Target flavodoxin from Alteribacter: MMRCGIIFVSMSGNTEDIADMIAAEVKNRDSSAVVEKHEMDEIEAGELSGFDVIFLGSYTWGDGDLPYEAEDFYEELEDVDLSGKAIGVFGSGDRDYPHFCSAVDMFAERAEKQGARTMLSNVKVELAPDTEEDEEQIRKLVKDCMKSLVTP

Starting binder, 66 residues: MLTYEERREKNAVPLTPEQEEKIRRRFERLQRRRHPGPQFTPEVRREMLEQVEAYLEEARQHPVQV

The target site combined an acidic patch (E39, D41, E42, E69, D72, E76), loops bearing M11, S12, Y59 and W61, the aromatic Y68, and a second acidic region (D94, D96, E126, D130). The binder's first helix faced this second region, its second helix lay along the acidic patch and Y68, and its third helix and tail met the loops. All structures and outcomes here were predicted computationally, without experimental testing. Each mutant was compared with the reference, the best design up to that point.

## Mutant 1: L30H and Y55M

L30H with Y55M was disfavored by the calculation. Binder L30 had rested against target D41, Y68 and E69, while binder Y55 had packed on target M11 and W61 and hydrogen-bonded to Y59 and E69. Methionine lacks both ring and hydroxyl, and histidine is more polar than leucine. No reliable complex emerged, and either substitution could have been responsible.

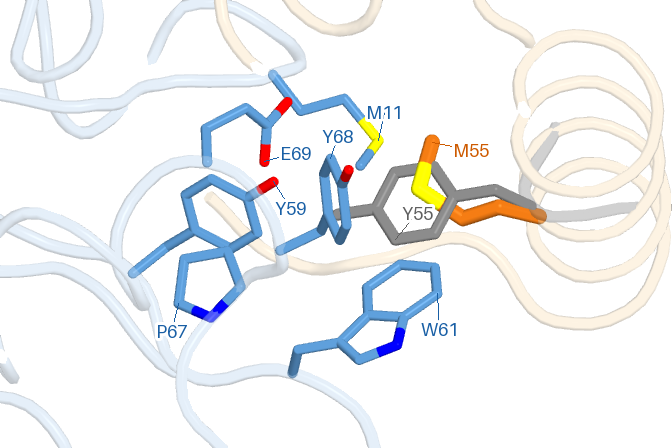
Binder Y55M near target M11, Y59, W61 and E69, with the old side chain gray, the new one orange and target residues blue. These views use one predicted model apiece and draw its polar contacts as dashes; some don't hold up in repeat predictions, and the text doesn't count them.

## Mutant 2: A59V and Q65G

A59V with Q65G left predicted binding about the same. In the binder's third helix, valine added target W61 to alanine's contact with M11. In the tail, glycine gave up glutamine's packing on target W61 but made backbone hydrogen bonds to N14 and S92. Gains and losses may have balanced, and neither substitution was kept.

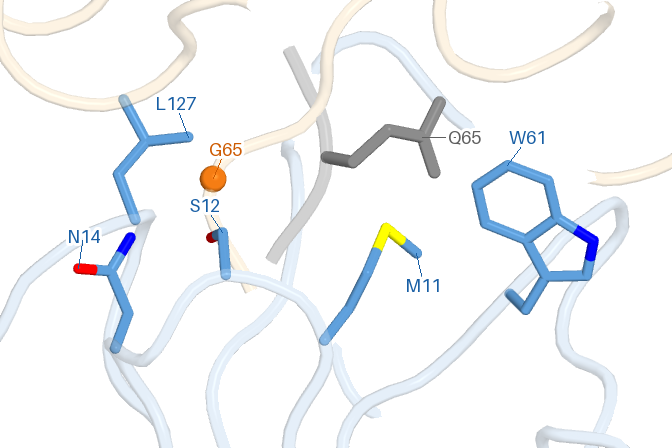
Binder Q65G near target S12, N14 and W61.

## Mutant 3: R7L

R7L gave a poorer predicted binder. Arginine in the first helix had formed salt bridges with target E126 and D130 and hydrogen bonds to the E126 and A128 backbone. Leucine can make neither, which probably explains why its complex could not be modelled with confidence.

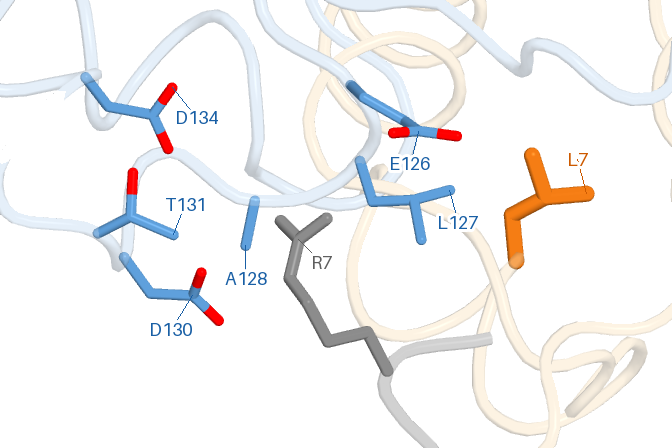
Binder R7L, laid onto the reference pose, near target E126, A128 and D130.

## Mutant 4: A59E

With A59E, the modelled interaction got weaker. Binder A59 had sat against target M11, a nonpolar contact likely ill suited to a larger, charged side chain. The mutant's placement was uncertain.

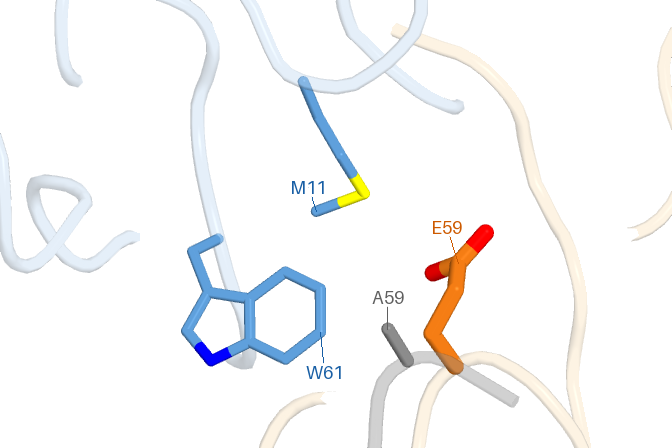
Binder A59E beside target M11 and W61.

## Mutant 5: R8K and R34I

The R8K and R34I mutant was less likely to bind, by the model, and had no dependable pose. Binder R8 had paired with target D94 and D96. Binder R34 had paired with target D72 and both packed on and hydrogen-bonded to Y68. Lysine keeps the charge with fewer hydrogen-bond donors, whereas isoleucine removes it, but their effects were not separated.

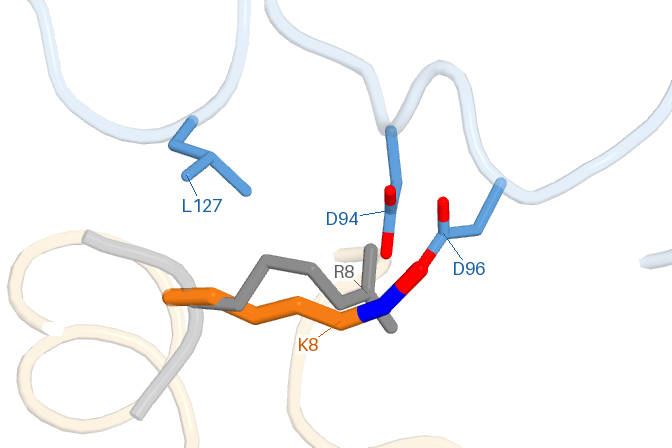
Binder R8K near target D94, D96 and L127.

## Mutant 6: I23T

I23T was favored by the calculation and became the reference. At this second-helix position, both side chains only grazed target M11 and E69, so direct contacts did not explain the gain. Elsewhere, binder Y55 gained a hydrogen bond to the target Y68 backbone, binder A59 reached target W61, and binder V64 reached target D94, while binder R7 lost its salt bridge to target E126. The smaller threonine may have let the helices settle differently.

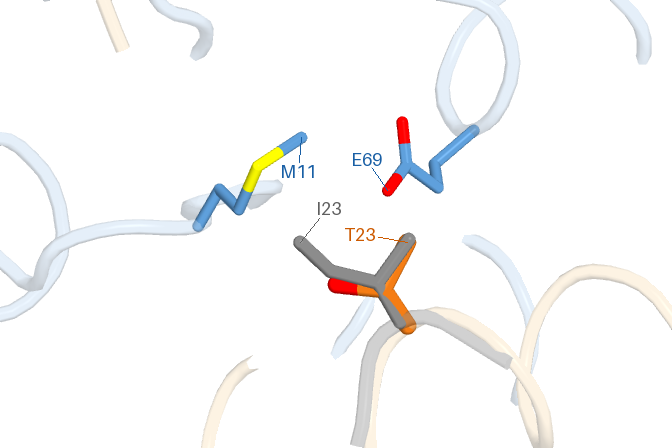
Binder I23T near target M11 and E69.

## Mutant 7: K22I and F27Y

Combining K22I and F27Y produced a much poorer predicted binder, with no trustworthy pose. Isoleucine could not replace the salt bridge from binder K22 to target E39. Tyrosine added a hydroxyl to the binder ring that had packed on target Y68. Either change in the second helix could have been costly.

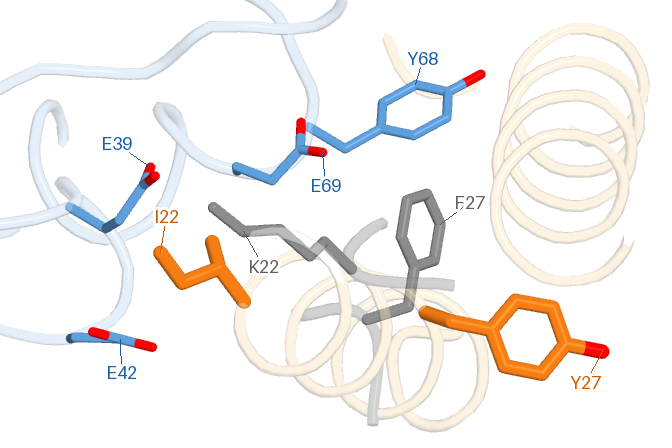
Binder F27Y and K22I near target E39, E42, Y68 and E69.

## Mutant 8: F27Y and V66H

F27Y with V66H was strongly disfavored by the calculation. The binder's terminal V66 had nestled against target M11, Y59 and W61, its backbone hydrogen-bonded to S12, and polar histidine may have fitted poorly there. The complex was unresolved. Sharing F27Y with the previous mutant cast suspicion on that substitution, although it was never tested alone.

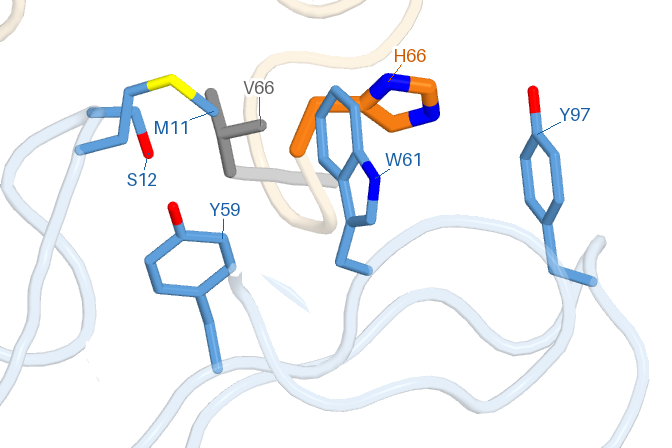
Binder V66H near target M11, S12, Y59 and W61.

## Mutant 9: A59E

A59E, now on the I23T reference, again weakened the modelled interaction. Binder A59 had contacted target M11 and W61, but glutamate retained only M11. Hydrogen bonds from binder R34, Y55 and H62 to target Y68, E69 and Y97, respectively, also disappeared. Given the earlier tolerance of valine in a double mutant, this position appeared to prefer a small nonpolar residue.

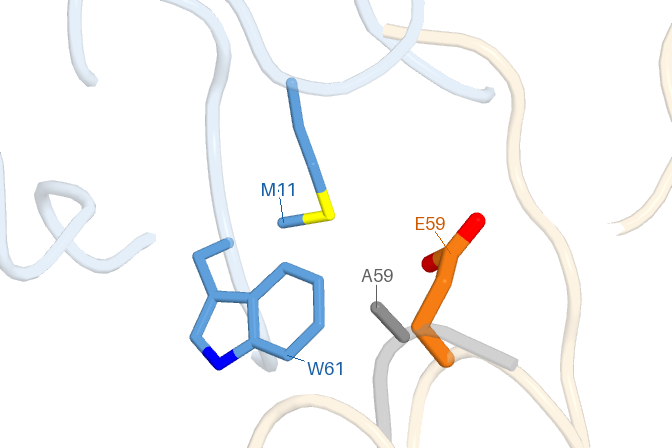
Binder A59E on the I23T background, beside target M11 and W61.

## Mutant 10: V66I

V66I made no appreciable difference to predicted binding and was not retained. Isoleucine preserved packing on target M11, Y59 and W61 and added S12, though the binder's backbone hydrogen bonding to S12 was reduced. The site seemed to accept either branched hydrophobic residue.

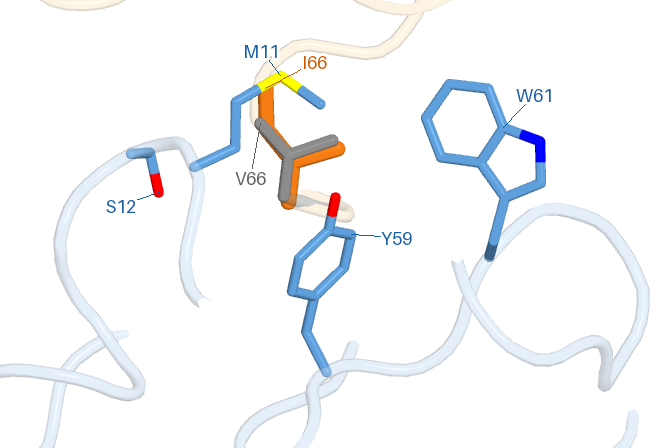
Binder V66I among target M11, S12, Y59 and W61.

## Mutant 11: Q19T

By the model, Q19T made the design far less likely to bind. Glutamine in the second helix had hydrogen-bonded to the backbone of target S12. Threonine is also polar but was probably too short to span the gap, and no convincing pose was found.

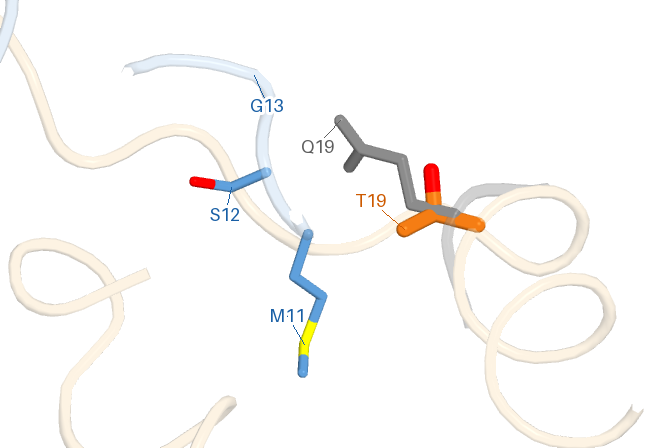
Binder Q19T near target M11, S12 and G13.

## Mutant 12: V13R and Q51F

V13R with Q51F yielded a better predicted binder, and both were carried forward. Binder loop position 13 had no steady target contact before or after. In the third helix, phenylalanine packed on target Y68, which glutamine had scarcely reached, and binder F27 gained contact with target E69. Aromatic packing plausibly offset the hydrogen bonds lost elsewhere, but arginine might also have helped by adding positive charge near an acidic target.

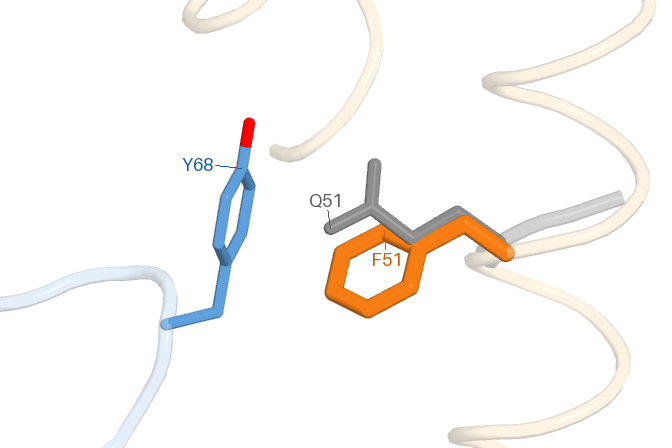
Binder Q51F beside target Y68.

## Mutant 13: P63F

The modelled interaction was essentially unchanged by P63F. Like proline, phenylalanine at this tail position only brushed target S12, so the ring apparently found little to pack against. Binder N11 and R13 made new target contacts without net benefit, and proline stayed.

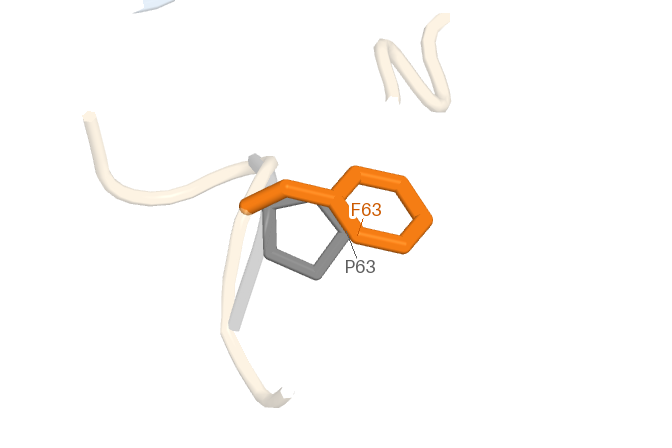
Binder P63F, with no target residue close enough to be drawn.

## Mutant 14: F27M

F27M was disfavored by the calculation. Binder F27 had covered target Y68 and E69, whereas methionine contacted only Y68. Binder A59 also lost target W61, and binder R34 lost its salt bridge to target E71. New hydrogen bonds elsewhere did not compensate, suggesting that the flat, rigid ring fitted better than a flexible chain.

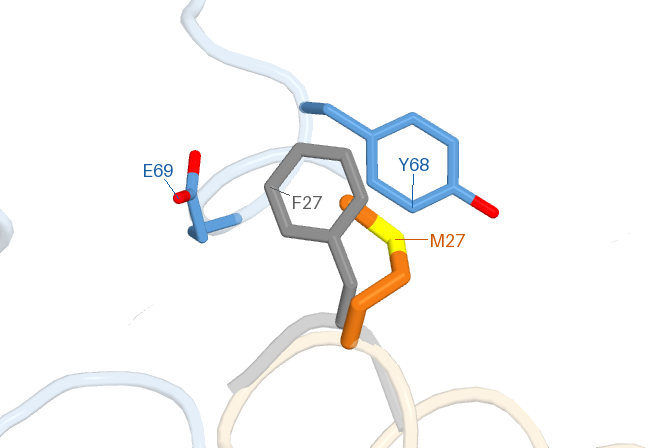
Binder F27M beside target Y68 and E69.

## Mutant 15: L30R

L30R made binding less likely, by the model. Arginine formed salt bridges with target E71 and D72 and a hydrogen bond to the Y68 backbone, but gave up leucine's packing on D41 and E69. Binder R34 meanwhile lost its packing on target Y68 and its salt bridge to E71. The new arginine may simply have competed with its neighbor while sacrificing a snug nonpolar fit.

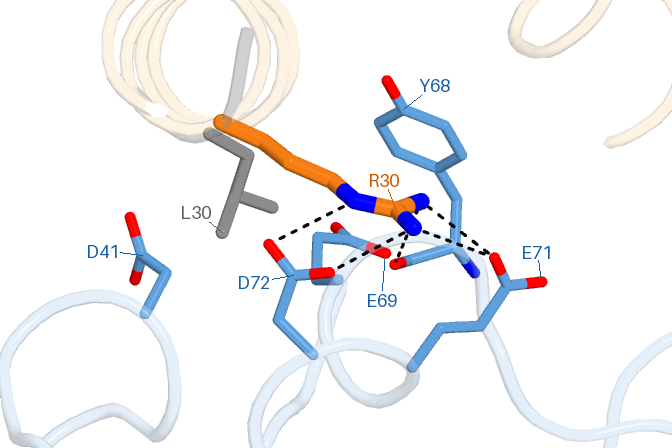
Binder L30R near target D41, Y68, E69, E71 and D72.

## Mutant 16: R7F

The modelled interaction became much weaker with R7F, and no pose was well defined. Binder R7 had hydrogen-bonded to the target E126 and A128 backbone, packed on L127 and paired with D130. Since neither leucine nor phenylalanine substituted for it, charge and hydrogen bonding probably mattered more than bulk.

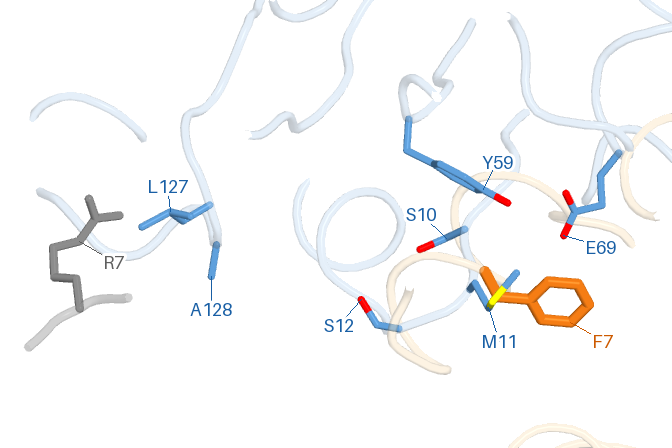
Binder R7F, laid onto the reference pose, with target L127 and A128 among the residues drawn.

## Mutant 17: V64N and V66I

V64N with V66I was favored by the calculation, and both were kept. Asparagine contacted target D94 and L127, as valine had. Isoleucine added packing on target S12, with backbone hydrogen bonding now confined to S12 rather than shared with M11. Binder N11 gained a hydrogen bond to target N14. Because V66I alone had been neutral on an earlier reference, the gain may have come from placing a polar residue beside target D94, or from the combination.

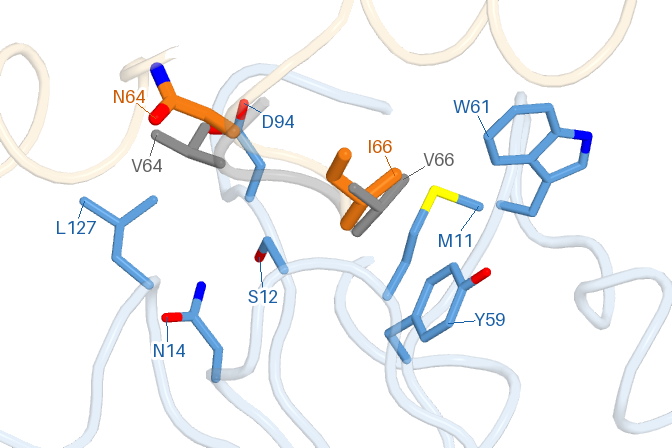
Binder V66I and V64N near target M11, S12, W61, D94 and L127.

## Final design and target preferences

Mutant 17, carrying V13R, I23T, Q51F, V64N and V66I, was the best overall and a far better predicted binder than the start, with a confidently modelled interface.

Final sequence: MLTYEERREKNARPLTPEQEEKTRRRFERLQRRRHPGPQFTPEVRREMLEFVEAYLEEARQHPNQI

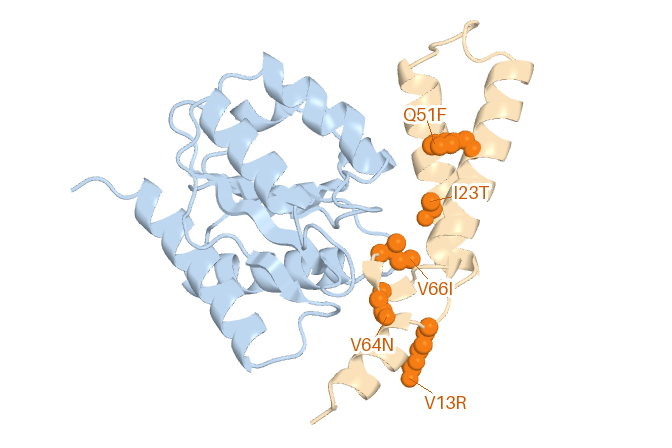
The final complex, with the target pale blue, the binder pale orange and side chains differing from the start as orange spheres.

The predictions favored arginines facing the target's acidic regions. Binder R7 had the clearest support, engaging target D130 and nearby backbone. Binder R8, R26, R29, R33 and R34 also formed salt bridges, though none was tested alone. A long polar side chain, binder Q19, was preferred for reaching the target S12 backbone.

Around target Y68, the predictions favored hydrophobic packing from binder F27, L30 and probably F51. Target M11 and W61 were matched by aromatic Y55, a small nonpolar residue at binder position 59 and valine or isoleucine at 66. Threonine was preferred to isoleucine at binder position 23, and asparagine at 64 may have helped. The changes to avoid, by the model, were a hydrophobic residue at 7, a shorter side chain at 19, methionine and possibly tyrosine at 27, and charge at the packing positions 30 and 59.